The starting design is a 66-residue minibinder that lays two helices and their connecting loop against bacterial Endonuclease V. All structures and binding outcomes described here come from computation, and none has been measured.

Target sequence: MNFPELHGWDLSATEAVALQRELAQRVDLTPRLGDCRILAGADISYNKFSTTLYATIVVIAWPSGDVLETQDVVAEQTFPYIPGLLSFRELPPFLTAFRRLQTVPDVVICDGQGIAHPRRFGVAAHLGMWLGIPTIGCGKSRLCGTFTPPDLPRGSTSPLMDHDQRIGTVVRTRTGINPLFVSPGHAVSHEQAVEVVLMASPKYRLPETTRLADHRVNLLRQQANAAAAESPAYPDADSSENLLNSDTPEAD

Starting binder sequence: GLTPEERAKVEAAAIETRASVAKYLARSKSSKAESPEVLLEVFIDFLREYYGADRVADFVKEIRAQ

In silico complex, binder last:
Amino acid sequence: MNFPELHGWDLSATEAVALQRELAQRVDLTPRLGDCRILAGADISYNKFSTTLYATIVVIAWPSGDVLETQDVVAEQTFPYIPGLLSFRELPPFLTAFRRLQTVPDVVICDGQGIAHPRRFGVAAHLGMWLGIPTIGCGKSRLCGTFTPPDLPRGSTSPLMDHDQRIGTVVRTRTGINPLFVSPGHAVSHEQAVEVVLMASPKYRLPETTRLADHRVNLLRQQANAAAAESPAYPDADSSENLLNSDTPEAD
Amino acid sequence: GLTPEERAKVEAAAIETRASVAKYLARSKSSKAESPEVLLEVFIDFLREYYGADRVADFVKEIRAQ
């Protein structure tokens, strides 16, 4: 894909926070998503305390679910792990992968937050501003905000609120199973984000894009760990977790 | 204050942040690289935004004393 440079990467953490606040004012929540025939999932994985990041983009045709393209990137971090600034660590390998992408998606569903973020600028919002296409955050857990649990049937929703501001929607994608935290990234409304997540989650709790991207990126990391163990000078690190994206097992 | 579960998550994140910042600063060529103390304050500001200043006050005092 081709997209212009949004900002430079030589940023202090203080400048990154200021940039989040500025760019958040430019996020477009109007319903710009048209027909939704090509979906992308974006996910990242790393071994805990490692500086190596594994990023994957999976592009599927919808409603068939056929995989049209994948792009994998292995890269060294260029920004530290700091909760609230995770997208500054994660976007560089994502953008490398999207620049290689030949298939232009109609929408990207990110395993992470859109505007459901303390500064309204989670990974999905940051990515959407770079790509200039619709993006949706679909988190397994709440980052911020308050809600009343939605009803148990699939399709039930409840607003995710920060004081009097709607920052997302709590969505029951599977009857009786833990809900998802859905928020616009860029170029989608709250209503479109919910509609897309429900459409893309016909069978399981998580969207098909999220399931495929998560599986592929973890396989990529595991294969790299196995290759390093065959060269035993550097034993594997433990699996990574972070405060903002900690998940319960999907087996619910 | 923080629940035991919340505290464990915050302590794990603080440990990961310190380790990641140390590795980043050792390799950074940027003239804008901030000190570990400034980067810790950015993390503290996030915790205040996430949980509220009153709930994290004791934890913040503890990590600044380290």
């Amino acid at each position: 894909m081709n997209f212009p440079e949004l900002h430079g990467w030589d940023l202090s953490a203080t400048e990154a926070v200021a940039l989040q606040r500025e760019l958040a004012q430019r996020v477009d929540l109007t319903p710009r998503l048209g027909d939704c025939r090509i979906l992308a999932g974006a996910d990242i994985s790393y071994n805990k305390f490692s500086t190596t990041l594994y990023a994957t983009i999976v592009v599927i045709a919808w409603p068939s679910g056929d995989v049209l393209e994948t792009q994998d990137v292995v890269a060294e971090q260029t920004f530290p792990y700091i909760p609230g600034l995770l997208s500054f660590r994660e976007l560089p390998p994502f953008l490398t992968a999207f620049r290689r992408l030949q298939t232009v998606p109609d929408v990207v569903i990110c395993d992470g937050q859109g505007i459901a973020h303390p500064r309204r600028f989670g990974v999905a919002a940051h990515l959407g501003m770079w790509l200039g296409i619709p993006t949706i955050g679909c988190g397994k857990s709440r980052l911020c905000g308050t809600f009343t649990p939605p009803d148990l049937p699939r399709g039930s929703t409840s607003p995710l609120m920060d004081h009097d501001q709607r920052i997302g929607t709590v969505v029951r994608t599977r009857t009786g199973i833990n809900p998802l935290f859905v928020s616009p990234g860029h170029a989608v409304s709250h209503e479109q984000a919910v509609e897309v997540v429900l459409m893309a989650s016909p069978k399981y709790r998580l969207p098909e894009t999220t399931r495929l991207a998560d599986h592929r990126v973890n396989l990529l990391r595991q294969q790299a760990n196995a290759a390093a163990a065959e060269s035993p000078a550097y034993p594997d690190a433990d699996s990574s977790e972070n405060l903002l994206n900690s998940d319960t097992p999907e087996a619910d | 204050g923080l629940t035991p579960e919340e505290r464990a998550k915050v302590e794990a994140a603080a440990i990961e942040t310190r380790a990641s910042v140390a590795k980043y600063l050792a390799r950074s060529k940027s003239s804008k690289a901030e000190s570990p103390e400034v980067l810790l304050e950015v993390f503290i500001d996030f915790l205040r935004e996430y949980y509220g200043a009153d709930r994290v006050a004791d934890f913040v005092k503890e990590i600044r004393a380290q």

The binder's first helix runs past target Phe49 and the stretch from Glu76 to Ile82, where binder Ser20 forms hydrogen bonds and Tyr24 supplies a broad packing surface. The loop makes largely polar contacts with target residues Asp10 to Glu15. The second helix covers target Ala13, Pro83, Pro118 and Leu143. Each variant is compared with its parent, the best design up to that point.

The variant p.Leu39Tyr + p.Val42Leu improves predicted binding. In the second helix, Leu39 only grazes target Ala13 and Ile82, whereas tyrosine rests against both and reaches Pro80. Binder position 42 touches target Ala13 with either side chain. The aromatic ring plausibly fills an underpacked nonpolar patch, although neither mutation is tested alone. Both are carried forward.

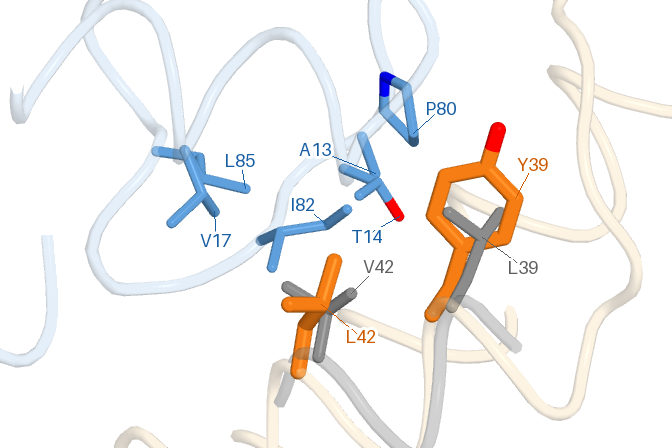
The p.Leu39Tyr + p.Val42Leu sites near target Ala13, Pro80 and Ile82, with old side chains gray, new ones orange and target residues blue. Only one of the repeated predictions is pictured each time, with dashes for its possible hydrogen bonds; a bond that most other predictions lack is treated as absent in the text.

With p.Tyr24Arg + p.Val38Phe, predicted binding is greatly reduced. Binder Tyr24 spans target Thr78, Phe79 and Pro80; arginine keeps only Pro80 and hydrogen-bonds to the target's Leu11 backbone. Binder Phe38 gains packing against target Ala13 and Thr14, but other contacts disappear, including the salt bridge from binder Arg27 to target Glu76. A flexible, charged chain probably replaces the flat ring poorly.

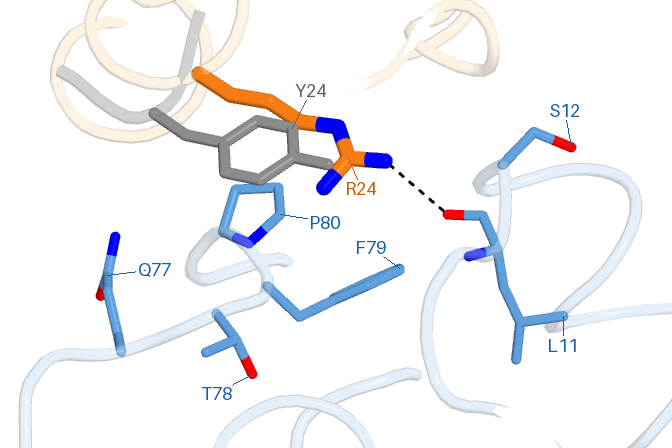
The p.Tyr24Arg site with target Leu11, Thr78, Phe79 and Pro80.

Introducing p.Glu34Ala + p.Tyr51His leaves predicted binding essentially unchanged, and the parent is kept. Alanine gives up the loop glutamate's hydrogen bonds to target Ser12, Ala13 and Thr14, while histidine loses a marginal contact with target Leu244. The glutamate's network thus appears dispensable, perhaps helped by a bond gained between binder Lys32 and the target's Asp10 backbone.

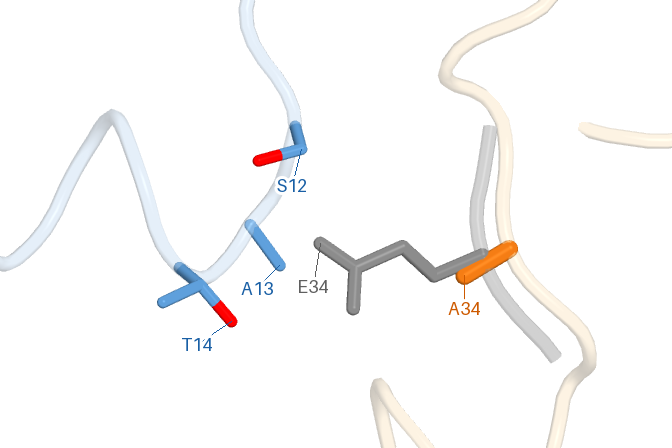
The p.Glu34Ala site beside target Ser12, Ala13 and Thr14.

The pair p.Lys23Leu + p.Tyr50Phe is expected to have little effect on affinity and is not retained. Binder Leu23 trades a hydrogen bond to the backbone of target Phe49 for packing against that residue, and still touches Thr51. Binder Phe50 keeps target Leu143 while exchanging Leu244 for Arg142. Both positions seem to accept nonpolar side chains of comparable size.

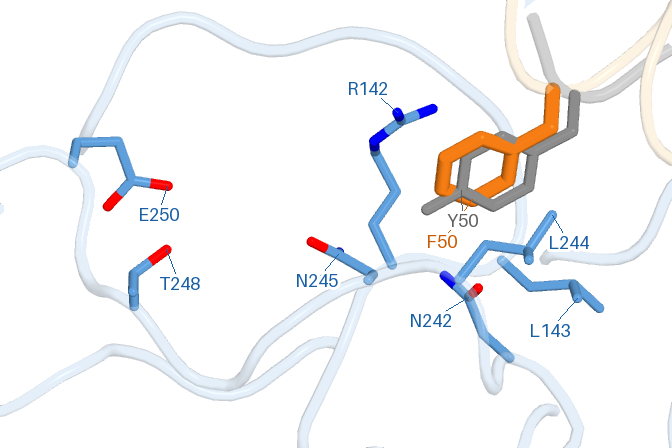
The p.Tyr50Phe site among target Arg142, Leu143 and Leu244.

For p.Lys23Ser + p.Glu34Ile, predicted binding is sharply reduced. The variant cannot be placed reliably on the target, so there are no new contacts to interpret. Serine may be too short to reach target Phe49 and Thr51 as lysine does, and branched isoleucine may suit the polar site at target Ser12 and Thr14 poorly.

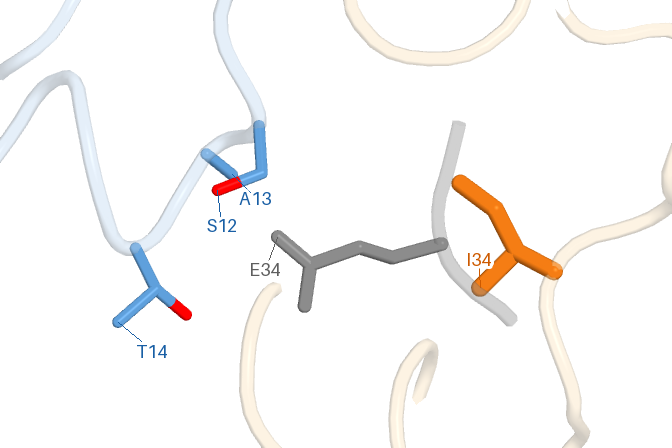
The p.Glu34Ile site near target Ser12, Ala13 and Thr14, with the variant overlaid on the parent's pose.

Combining p.Glu6Phe + p.Glu16Asp is expected to reduce affinity substantially. In the first helix, Glu16 hydrogen-bonds to target Tyr46 and leans on Tyr81. Aspartate, equally charged but one methylene shorter, holds neither, which suggests that reach matters. Binder Phe6 gains a contact with target Pro249, and its share in the outcome is unresolved.

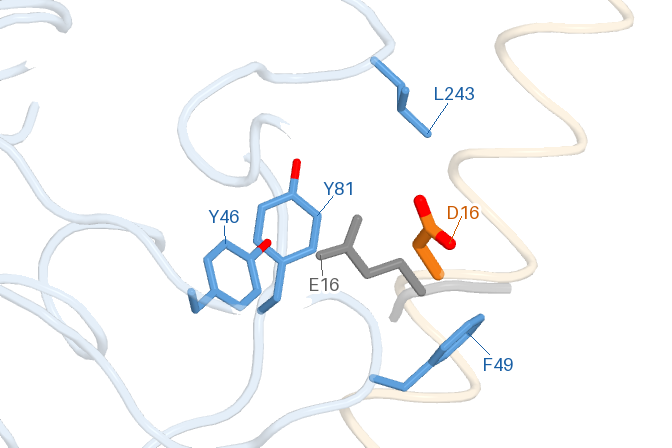
The p.Glu16Asp site with target Tyr46, Phe49 and Tyr81.

With p.Ser35Pro + p.Leu42Val, predicted binding is improved, and this variant becomes the parent. Loop position 35 has no stable target contact before or after, and the restored Val42 still meets target Ala13. Binder Thr17 gains a hydrogen bond to the target's Tyr81 backbone, while binder Glu34 loses some of its own. These contacts do not readily explain the gain; proline may stiffen the approach to the second helix.

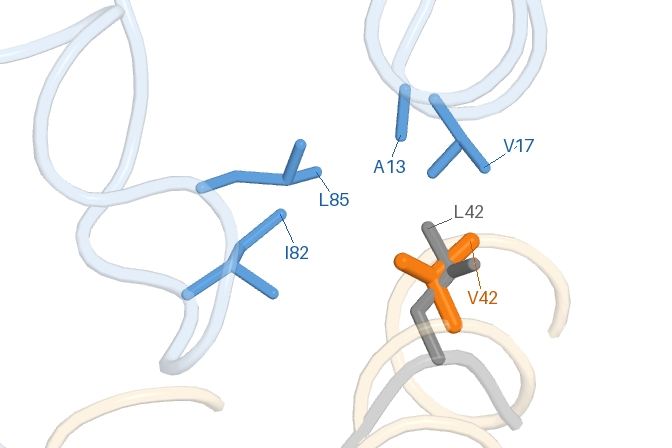
The p.Leu42Val site facing target Ala13, Val17, Ile82 and Leu85.

The variant p.Val21Phe + p.Ser30Tyr shows a large reduction in predicted binding. Binder Val21 sits against target Pro80, which the larger phenylalanine merely brushes. In the loop, tyrosine forfeits serine's hydrogen bond to target Asp10 for a glancing contact with Thr78. One or both sites probably cannot seat an aromatic ring.

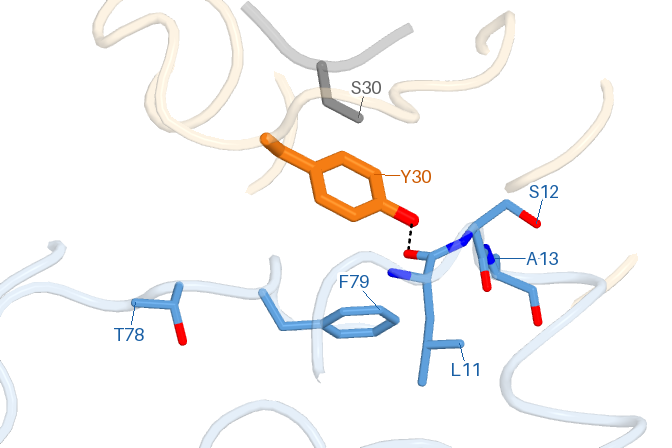
The p.Ser30Tyr site near target Leu11, Thr78 and Phe79, with the parent overlaid on the variant's pose.

Under p.Glu34Ile + p.Glu49Trp, predicted binding is strongly reduced. Binder Ile34 still touches target Ser12 but loses the hydrogen bonds to Ala13 and Thr14. In the second helix, Trp49 lies against target Pro118 and Cys144 at the cost of a salt bridge to Arg119. The lost charge pair may matter, but isoleucine is also suspect, having now accompanied two large losses.

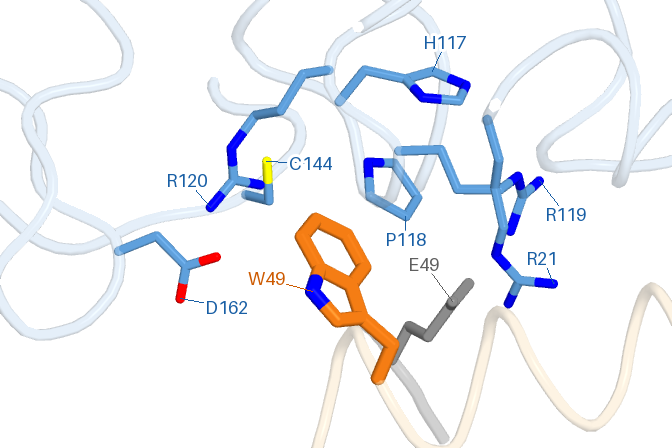
The p.Glu49Trp site beside target Pro118, Arg119 and Cys144.

The mutations p.Thr17Phe + p.Tyr51Phe leave expected affinity about level, so the parent stands. Binder Phe17 replaces a hydrogen bond to the target's Tyr81 backbone with packing against Tyr81 and Ile82, possibly an even exchange. Binder position 51 sheds only a faint contact with target Leu243.

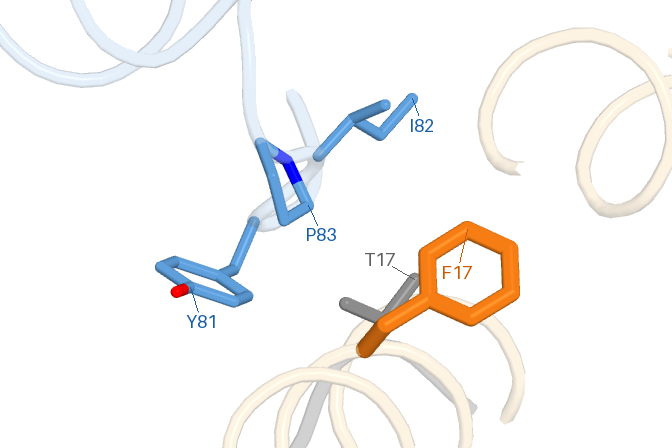
The p.Thr17Phe site with target Tyr81, Ile82 and Pro83.

For p.Ser20Tyr + p.Tyr24Met, a steep reduction in affinity is predicted. Binder Ser20 nestles against target Pro80 and Tyr81, bonding to Gln77 and the Tyr81 backbone; tyrosine loses those bonds and reaches toward target Phe49. Binder Met24 retains only target Pro80. Binder Ile15, Glu16 and Thr17 also lose contacts, as might happen if bulk at a tight site displaces the first helix.

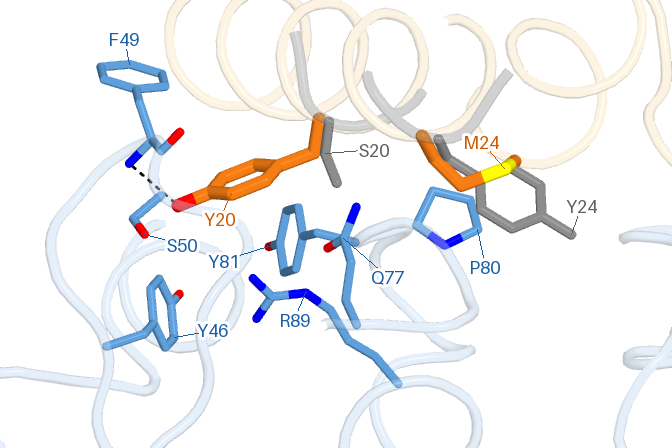
The p.Ser20Tyr + p.Tyr24Met sites with target Phe49, Gln77, Pro80 and Tyr81.

The pair p.Phe43Met + p.Tyr50Leu is expected to enhance affinity, and both mutations pass into the parent. Binder Met43 preserves the contact with target Pro83. Binder Leu50 gives up a hydrogen bond to the target's Arg142 backbone but settles among Pro118, Leu143, Cys144 and Leu244, while binder Lys9 picks up target Leu244 and Asn245. Leucine may fit this nonpolar cluster better than a flat ring, although methionine could also contribute.

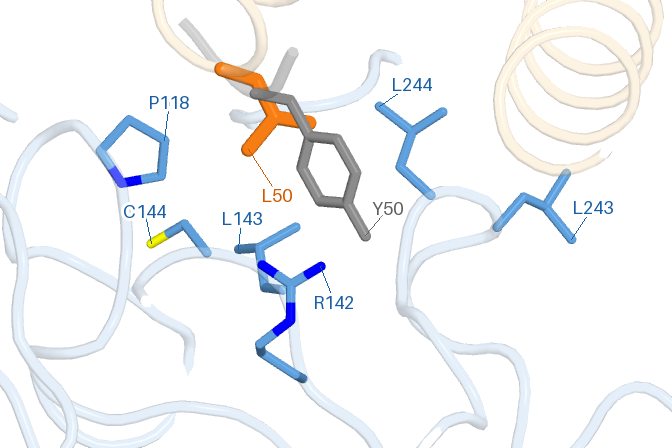
The p.Tyr50Leu site among target Pro118, Leu143, Cys144 and Leu244.

With p.Glu16Gln + p.Tyr51Phe, predicted binding is effectively unchanged, and neither mutation is kept. Binder Gln16 stays against target Tyr81 and swaps a Leu243 contact for a hydrogen bond to Tyr46. Binder Phe51 now meets target Leu243, while binder Lys9 releases target Asn245. Set beside the aspartate variant, this suggests that length matters more than charge at position 16.

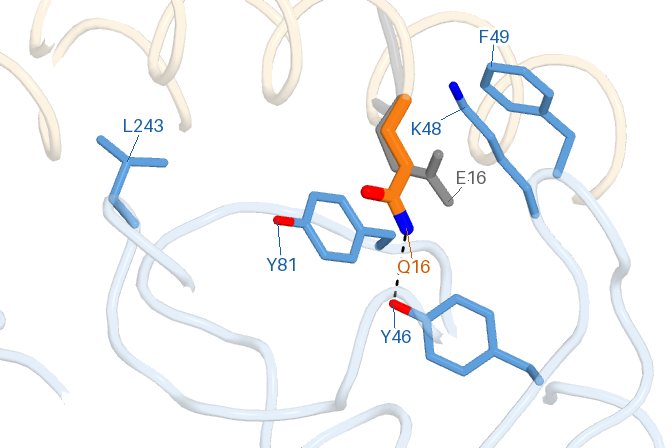
The p.Glu16Gln site near target Tyr46, Tyr81 and Leu243.

Introducing p.Glu34His + p.Tyr39Ile reduces predicted binding. Histidine leaves target Ser12 and Ala13 for Phe79, and nearby binder Lys32 loses packing against target Leu11 and Ser12. Isoleucine retains target Ile82 but not the Ala13 and Pro80 contacts of tyrosine. This is consistent with a useful bridging role for the ring, though the altered loop may be equally responsible.

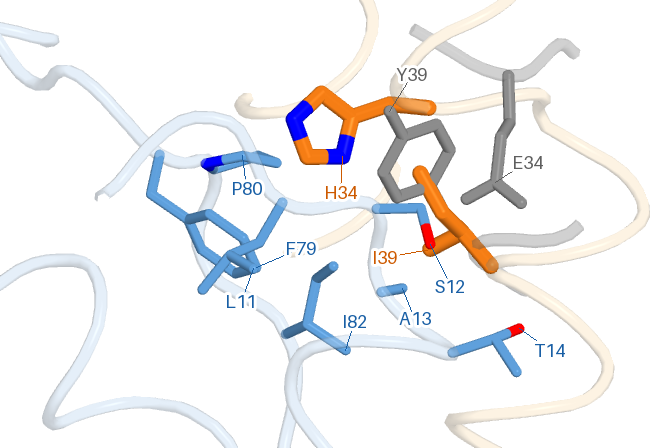
The p.Glu34His + p.Tyr39Ile sites with target Ser12, Ala13, Phe79, Pro80 and Ile82.

The variant p.Ser20Thr + p.Arg27Met is predicted to bind about as well as the parent and does not replace it. Threonine preserves most of serine's contacts, losing one hydrogen bond to target Gln77 and adding packing against Arg89. Methionine abandons arginine's hydrogen bond to target Thr51 and salt bridge to Glu76, so these appear either dispensable or offset by the threonine.

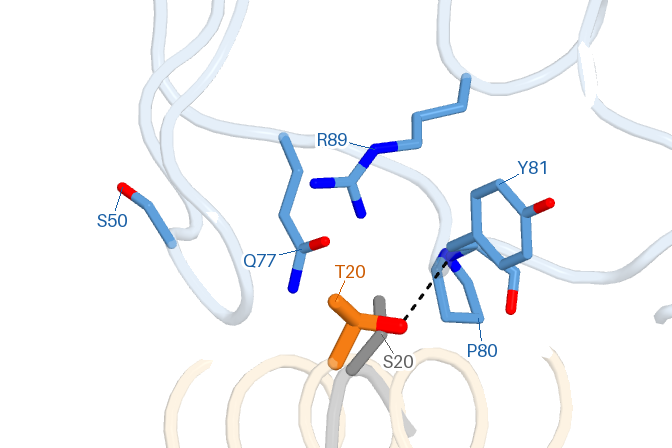
The p.Ser20Thr site beside target Gln77, Pro80, Tyr81 and Arg89.

The best design overall is p.Ser35Pro + p.Leu39Tyr + p.Phe43Met + p.Tyr50Leu, with position 42 back at its original valine. Its predicted binding is greatly improved over the starting design, and its interface is modelled with confidence.

Final binder sequence: GLTPEERAKVEAAAIETRASVAKYLARSKSSKAEPPEVYLEVMIDFLRELYGADRVADFVKEIRAQ

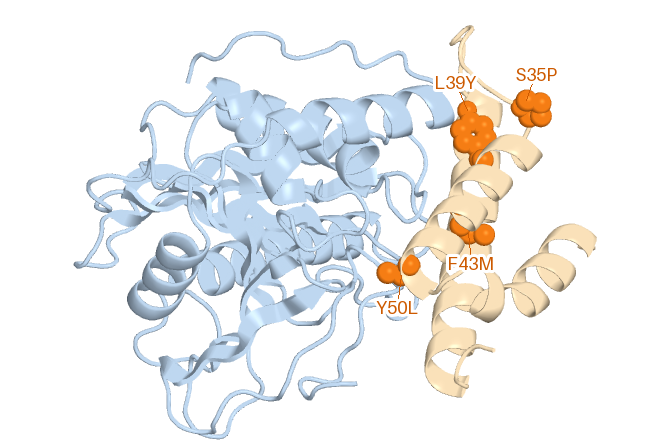
The whole final complex, with the target pale blue, the binder pale orange and side chains that differ from the start as orange spheres.

The predictions favor a binder that combines a close-fitting first helix with broad nonpolar packing from the second, although paired mutations make each positional preference an inference. On the first helix, they favor a small hydroxyl residue at position 20 for target Gln77 and Tyr81, compact valine at 21, and tyrosine at 24 across target Thr78 to Pro80. Position 16 appears to need the reach of glutamate or glutamine. In the loop, the favored design has proline at 35, with Ser30 and Lys32 facing the target's acidic Asp10 and Glu15. On the second helix, it has tyrosine at 39 bridging target Ala13, Pro80 and Ile82, hydrophobic residues at 43 and 46 over target Pro83, glutamate at 49 paired with target Arg21 and Arg119, and leucine at 50 in the cluster around target Leu143.

Binder positions 17, 23, 27 and 51 appear to tolerate the nonpolar replacements tried, and 34 accepts alanine. The predictions argue against aromatic bulk at 20, 21, 30 or 49, isoleucine or histidine at 34, shortening to aspartate at 16 or serine at 23, and removing the rings at 24 and 39.